The target was a bacterial NAD(P)H-hydrate dehydratase, possibly a single domain of the enzyme. Its binding site comprised the strand from Gln9 to Val13, neighboring strands bearing Ile34, Ile70 and Ile80, a helix containing Ala17, and nearby loops.

Target sequence: VFANLSQNQILIVDGGALTILARTSLSFPANQLILTPHQKEWEKLSGITIEKQKEDATASALTSFPQGTILVEKGPATRIWQVGQSDYYQLQ

Starting 91-residue minibinder: GDDDDDDEEEFELRLARAFARVLEAAAAEEADDDDEITVTEFTLEVKGGDRVFRATLYVINGPPGLGTPEGLALLAAAFDSLGFNEISIRA

Here is the predicted structure of the unmutated complex.
């Protein structure tokens, strides 16, 4: 369904769909994907344990995702990462 | 940084920030034991300064109330809090 996103289409993936994505090969265009996992979902996607998510391990785990992919890492403080960048934005 | 050539990337980052606030305001609810994938489609047009950003958003398994008038109001409020001036959201 989403293999043919046009340039003005953005895919935001939340909930149980994240688990399905973790089991499939991703083939998305750059800069068109936003993932919004909570901590347990991010653990399934990345392999980073919930305890280690308190540390800044997410930047290197993101390198396996399409360029420009944005990760909304939901947790005690929500962090927003983008593939290709080394920093994050923390939601107030 | 990335001013002229990266405006679309900046828009996507601001969109992600707005959506994160919607997720925090909603009682986030996952349909994780379900084989069914739900899709909510939004057409979005926002203006910031001299630029108009238009996108079609496909939200996969988002919070259950997102496509309702109440959910659209939360999304619009999130964009407004980020300084966008004219926001049109259609589900």
């Amino acid at each position: 369904v989403f293999a043919n996103l046009s340039q003005n289409q953005i895919l935001i993936v939340d909930g149980g769909a994240l688990t399905i994505l973790a089991r499939t090969s991703l083939s998305f265009p750059a800069n068109q994907l936003i993932l919004t996992p909570h901590q347990k979902e991010w653990e399934k996607l990345s392999g980073i344990t919930i305890e280690k998510q308190k540390e800044d391990a997410t930047a290197s785990a993101l390198t396996s995702f399409p360029q420009g992919t944005i990760l909304v890492e939901k947790g005690p403080a929500t962090r927003i990462w983008q593939v290709g960048q080394s920093d994050y934005y923390q939601l107030q | 940084g990335d001013d002229d050539d990266d405006d679309e990337e900046e828009f996507e980052l601001r969109l992600a920030r707005a959506f994160a606030r919607v997720l925090e305001a909603a009682a986030a609810e996952e349909a994780d034991d379900d084989d069914e994938i739900t899709v909510t489609e939004f057409t979005l047009e926002v203006k910031g300064g001299d630029r108009v950003f238009r996108a079609t958003l496909y939200v996969i398994n988002g919070p259950p109330g997102l496509g309702t008038p109440e959910g659209l109001a939360l999304l619009a409020a999130a964009f407004d809090s980020l300084g966008f001036n004219e926001i049109s959201i259609r589900a």

The binder met this site mainly through its first helix and second strand. Every structure here was computed, and every binding outcome was inferred from those models without measurement. Substitutions always refer to the binder, and each variant was built on and compared with the incumbent, the best design so far.

## Variant 1

L15V and Y58F together were predicted to strengthen binding, giving a new incumbent. In the helix, Val15 kept leucine's contact with target Ile34 but lost Ile10. In the strand, Phe58 gave up a hydrogen bond to target Gln9 while preserving the packing and backbone pairing. These losses did not explain the gain.

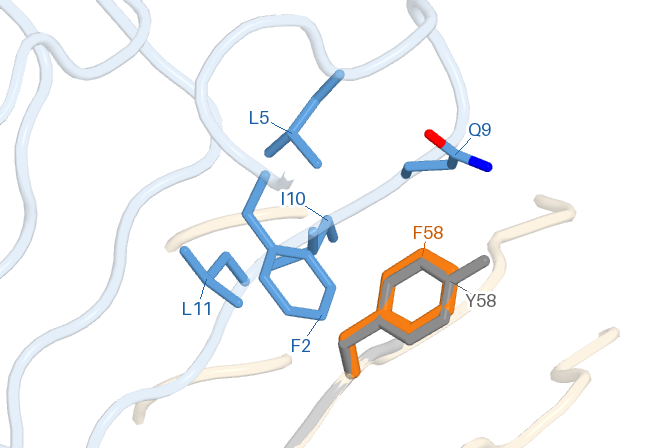
Y58F beside target Phe2, Gln9 and Ile10, with the old side chain gray, the new one orange and target residues blue. Dashes in these pictures mark polar contacts in a single prediction; the text goes by what most predictions agree on, which may be fewer bonds.

## Variant 2

R17I left predicted binding about the same and was not kept. Isoleucine lay against target Ile80 and Tyr89 as arginine had, but could not hydrogen-bond to Tyr89. Packing apparently mattered more than that bond.

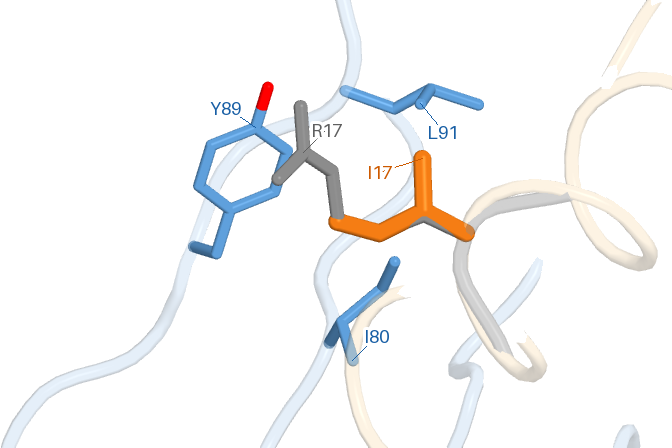
R17I near target Ile80, Tyr89 and Leu91.

## Variant 3

A20L with F58L was predicted to weaken binding greatly, leaving no reliable model of the complex. Binder Ala20 had grazed target Val72, Thr78, Ile80 and Leu91, where leucine may have been too bulky. Losing the Phe58 ring against target Phe2 and Gln9 could also have contributed.

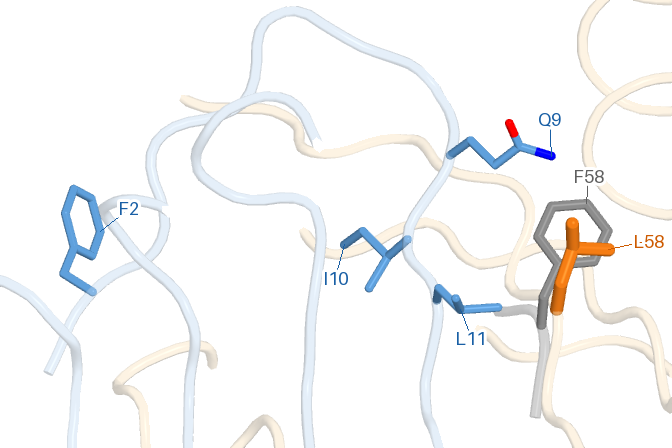
F58L near target Phe2, Gln9 and Ile10.

## Variant 4

The helix substitutions E12D, V15L and R21A were predicted to weaken binding sharply, and the binder's placement became uncertain. Leu15 had been tolerated at the start, so suspicion fell on shortening Glu12, which touched target Gln32, or Arg21, which rested on target Leu91.

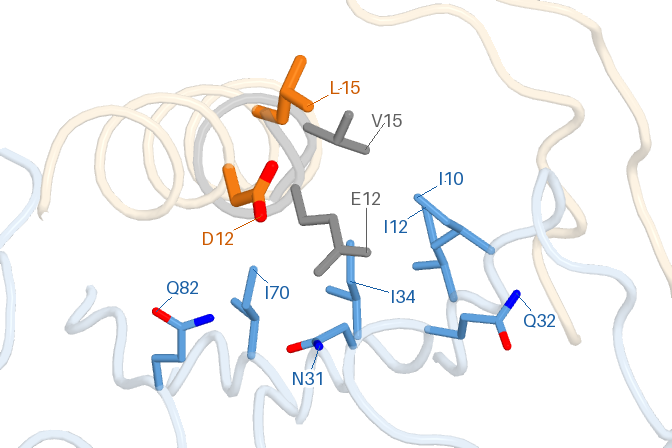
E12D and V15L among target Ile10, Gln32 and Ile34.

## Variant 5

Combining D34N, T56Y and N61R was predicted to weaken binding severely, with no dependable docking. Binder Asp34 had lacked steady contacts, whereas Thr56 had paired with the backbone of target Asn8 and Ile10, and Asn61 had nestled against Gly15 and Ala17. Larger side chains may have disturbed the strand pairing.

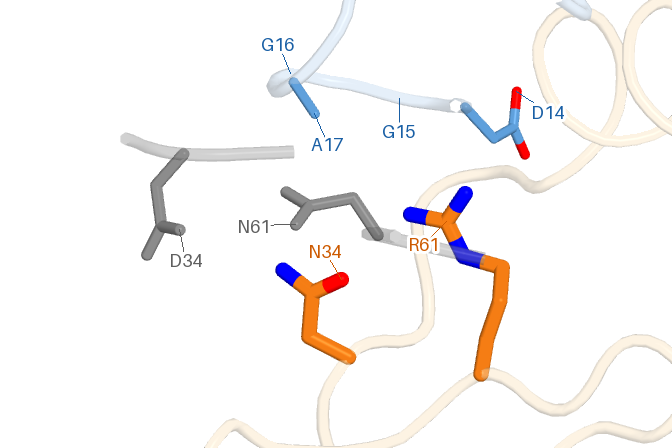
N61R and D34N overlaid on the earlier pose, with target Asp14, Gly15 and Ala17.

## Variant 6

E9R, L13F and F19Y were predicted to strengthen binding, and all three entered the incumbent. Arg9 packed against target Gln82, which glutamate had only brushed. Phe13 extended leucine's reach from target Ile70 and Gln82 to Ile80 and Tyr89. Tyr19 retained target Ile12, added Thr36 and hydrogen-bonded to Asp14. Broader nonpolar coverage and a well-placed hydroxyl plausibly helped, though neither was tested alone.

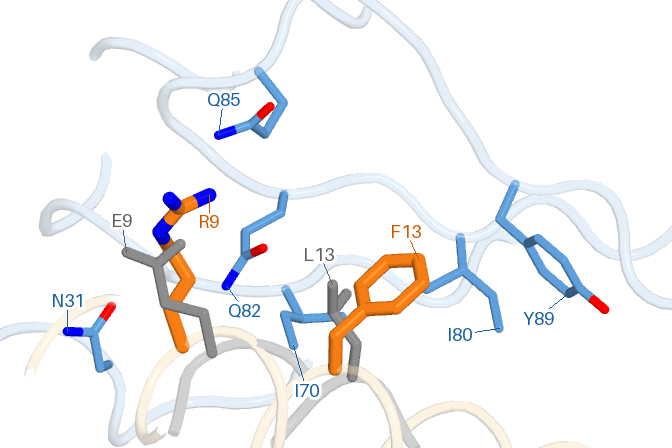
L13F and E9R beside target Ile70, Ile80, Gln82 and Tyr89.

## Variant 7

V15A, A20G and R21D were predicted to weaken binding greatly, and no trustworthy pose emerged. Each shortened a helix side chain, Val15 having touched target Ile34, and Ala20 and Arg21 having faced Leu91. Glycine may also have loosened the helix.

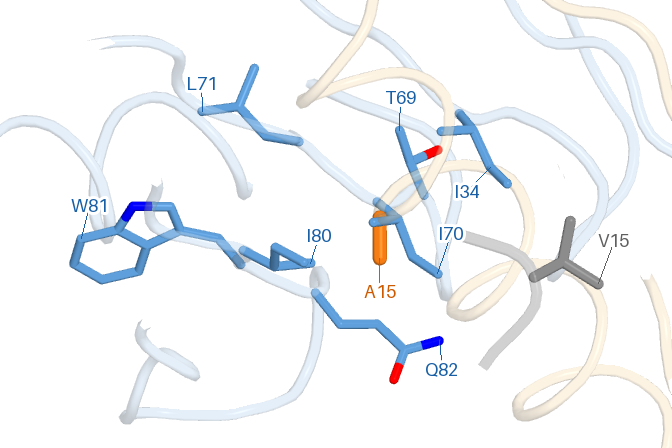
V15A overlaid on the earlier pose, near target Ile34 and Ile70.

## Variant 8

With E12I, R17A and G62A, binding was predicted to weaken sharply, and the complex could not be modelled confidently. Binder Glu12 had packed against target Ile10, Asn31, Ile34 and Ile70 and hydrogen-bonded to the backbone of Gln32 and Leu33, which an isoleucine side chain cannot do. Ala17 offered little surface for target Ile80 and Tyr89, while Gly62 had only skimmed Asp14.

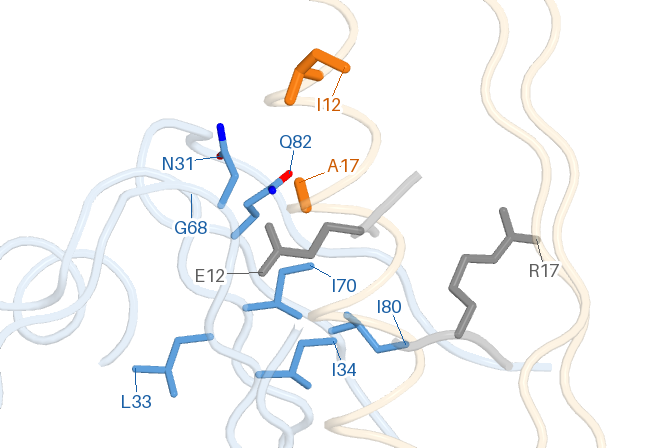
E12I and R17A overlaid on the earlier pose, near target Asn31, Ile70 and Ile80.

## Variant 9

E12L alone was predicted to weaken binding severely, leaving the binder without a credible placement. Despite the isoleucines around it, this position apparently needed more than hydrophobicity, perhaps a flexible side chain whose polar tip could reach the target backbone near Gln32.

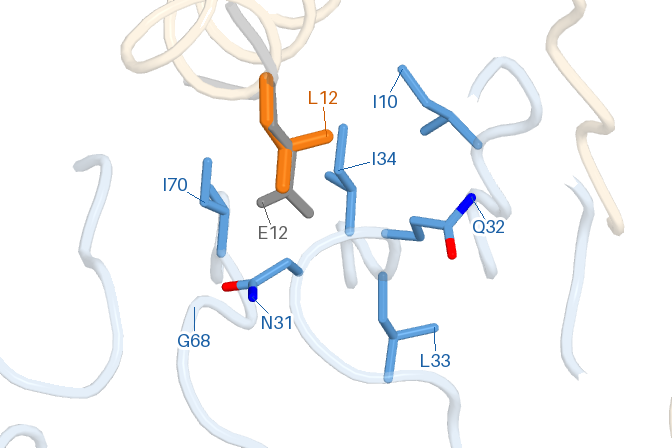
E12L among target Ile10, Gln32, Leu33 and Ile34.

## Variant 10

E12K, F13Y and R17Y were predicted to weaken binding, and the incumbent stood. Lys12, also long and polar, hydrogen-bonded to the backbone of target Asn31 but lost Ile34 and Ile70. Tyr13 lost target Ile70 and Gln82, and Tyr17 traded Tyr89 for Leu91. Thinner coverage of the nonpolar patch was a plausible cause.

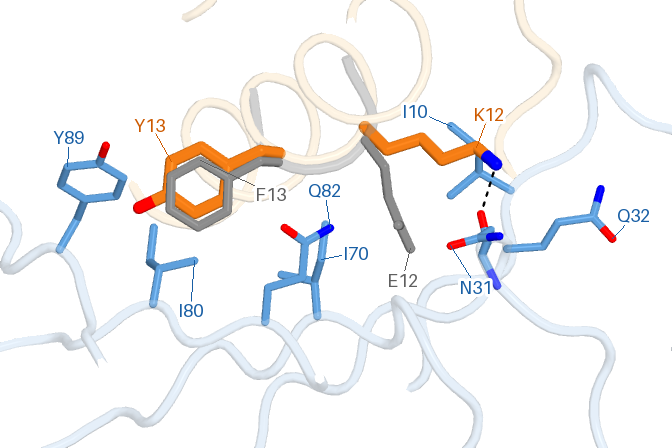
E12K and F13Y near target Asn31, Ile70, Ile80 and Tyr89.

## Variant 11

E8R was predicted to strengthen binding and was carried forward. Glutamate had made no steady contact from this helix position, whereas arginine donated a hydrogen bond to the backbone of target Asn8. This, with new packing of binder Val15 on Ile10 and Leu23 on Lys74, apparently outweighed the loss of binder Arg9's contact with Gln82 and Glu12's bond to Gln32.

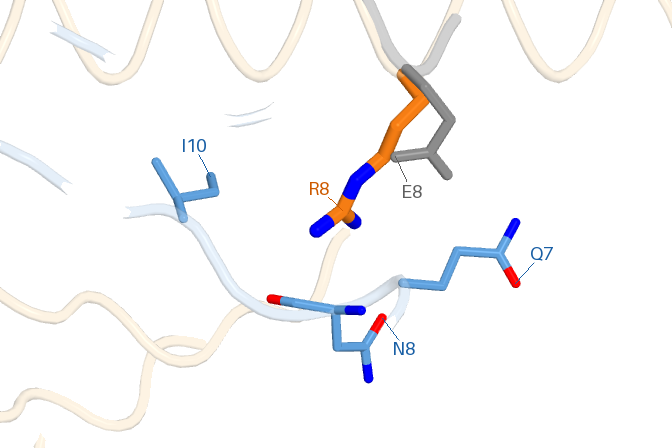
E8R beside target Gln7, Asn8 and Ile10.

## Variant 12

Three strand substitutions, R54E, L57F and I60K, were predicted to weaken binding and were discarded. Position 54 remained marginal, and Phe57 added target Ile12 to leucine's contact with Ile10. Lys60 kept the backbone pairing but exchanged target Val13 and Ala17 for Phe2, while binder Val15 lost its packing. A charged side chain may have suited this nonpolar surface poorly.

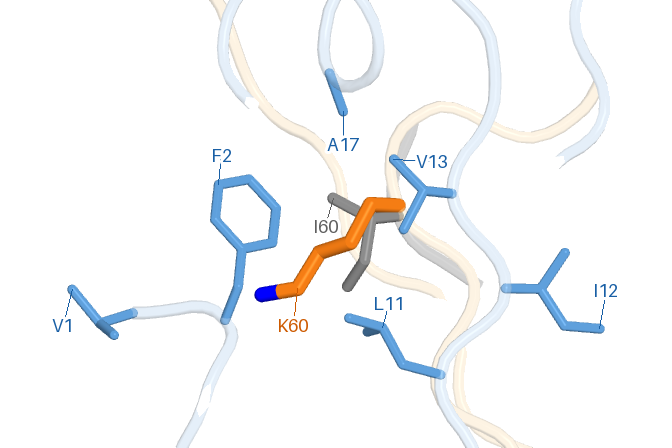
I60K among target Phe2, Leu11, Val13 and Ala17.

## Variant 13

Pairing E12L with A20T was predicted to weaken binding greatly, with no convincing pose. Binder Glu12 had rested on target Ile10, and Ala20 on Leu91. Since E12L had been damaging alone, threonine's effect could not be judged.

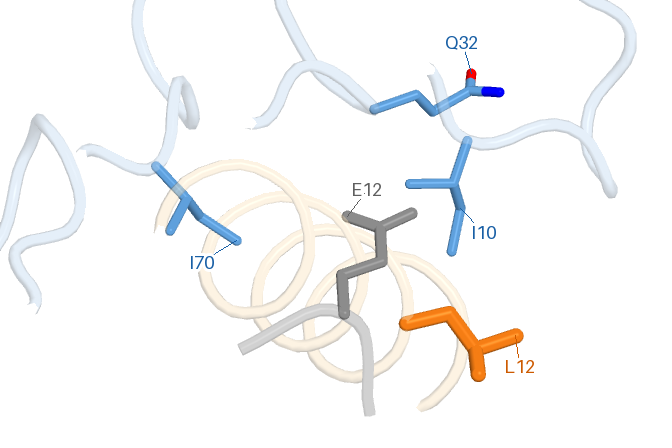
E12L overlaid on the earlier pose, near target Ile10, Gln32 and Ile70.

## Variant 14

R17E, L23E and L57I were predicted to weaken binding and were not adopted. Glu17 preserved arginine's contacts, and Ile57 touched target Ile12 as well as Ile10. Glu23 replaced leucine's packing on target Lys74 with a salt bridge, but also approached the negatively charged Asp14. Repulsion may have offset the attraction.

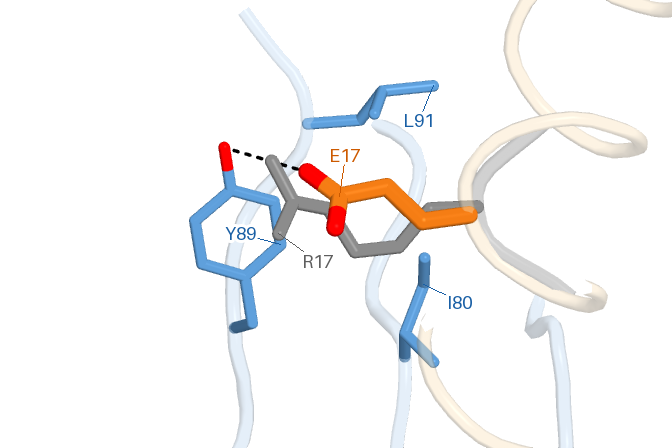
R17E beside target Ile80, Tyr89 and Leu91.

## Variant 15

On its own, R17E left predicted binding essentially unchanged, so arginine stayed. Glutamate packed against target Ile80 and Tyr89, kept the hydrogen bond to Tyr89 and added Leu91. Charge therefore seemed unimportant here, pointing to L23E or L57I for the preceding loss.

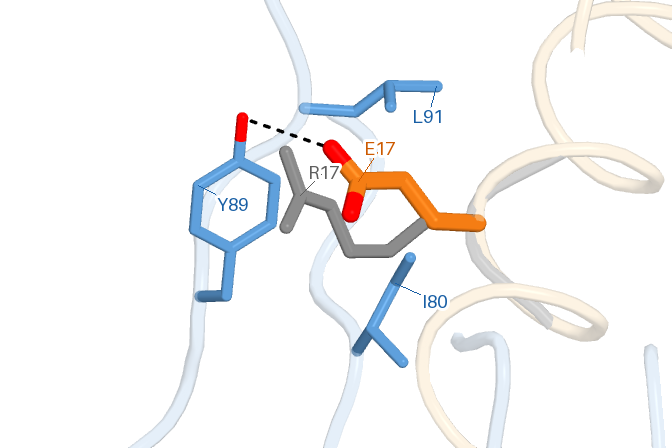
R17E alone, near target Ile80, Tyr89 and Leu91.

## Variant 16

A78T and S81R, in the second helix, were predicted to weaken binding substantially. Neither position touched the target steadily before or after, so the contacts offered no explanation. An effect on the binder's own fold was possible.

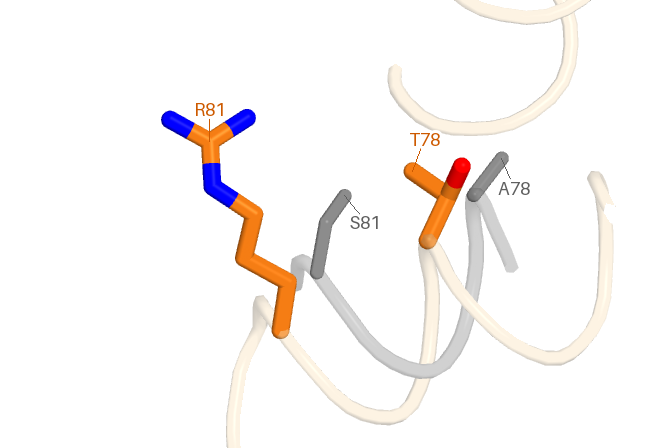
A78T and S81R, with no target residue close enough to draw.

## Variant 17

E12L with L57I was predicted to weaken binding sharply, and the binder shifted. Both positions lost target Ile10, with Leu12 finding no steady partner and Ile57 only grazing Ile12. The result matched the earlier intolerance of Leu12, leaving the role of Ile57 unresolved.

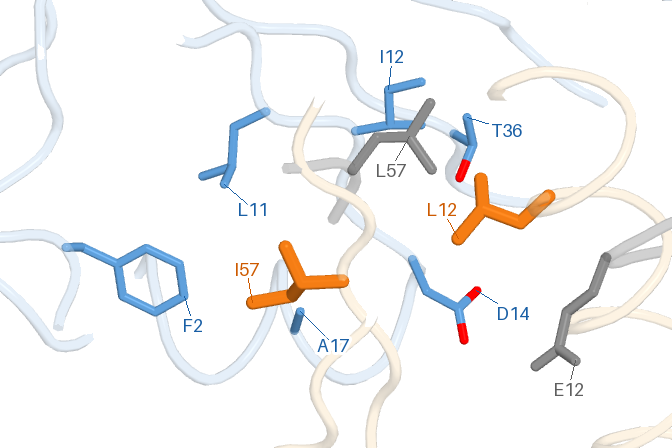
E12L and L57I with the old binder overlaid on the new pose, showing target Leu11, Ile12 and Asp14.

## The resulting design

The best design was variant 11, carrying E8R, E9R, L13F, L15V, F19Y and Y58F. It was predicted to bind far more strongly than the start, through a confidently modelled interface.

Final sequence: GDDDDDDRREFEFRVARAYARVLEAAAAEEADDDDEITVTEFTLEVKGGDRVFRATLFVINGPPGLGTPEGLALLAAAFDSLGFNEISIRA

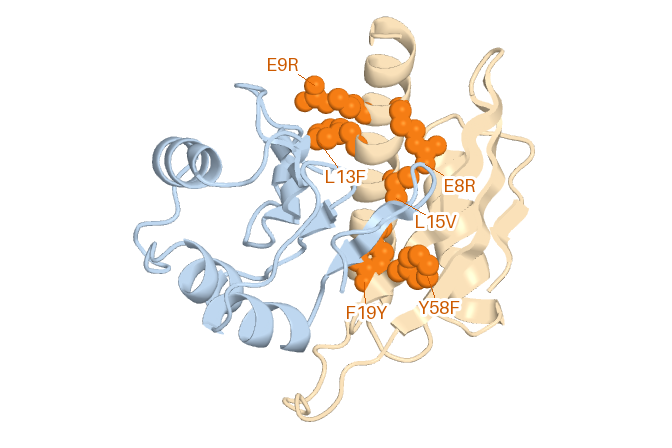
The final complex, with the target pale blue, the binder pale orange and side chains differing from the start as orange spheres.

The predictions favored a binder strand, residues 56 to 60, that paired its backbone with target Asn8 through Asp14 and presented nonpolar side chains such as Leu57, Phe58 and Ile60. In the binder's helix, they favored Arg8 to reach the target Asn8 backbone and, with less direct evidence, Phe13 over Ile70 and Ile80, Val15 against Ile10 and Ile34, and Tyr19 bonded to Asp14. Binder position 17 accepted arginine, isoleucine or glutamate, each able to cover target Ile80 and Tyr89.

The clearest thing to avoid was leucine in place of binder Glu12, and no replacement there appeared in a favored variant. The predictions also disfavored changing Ala20, shortening Arg21, enlarging Thr56 or Asn61, placing charge at positions 23 or 60, and altering Ala78 and Ser81, although these warnings rested on combined substitutions.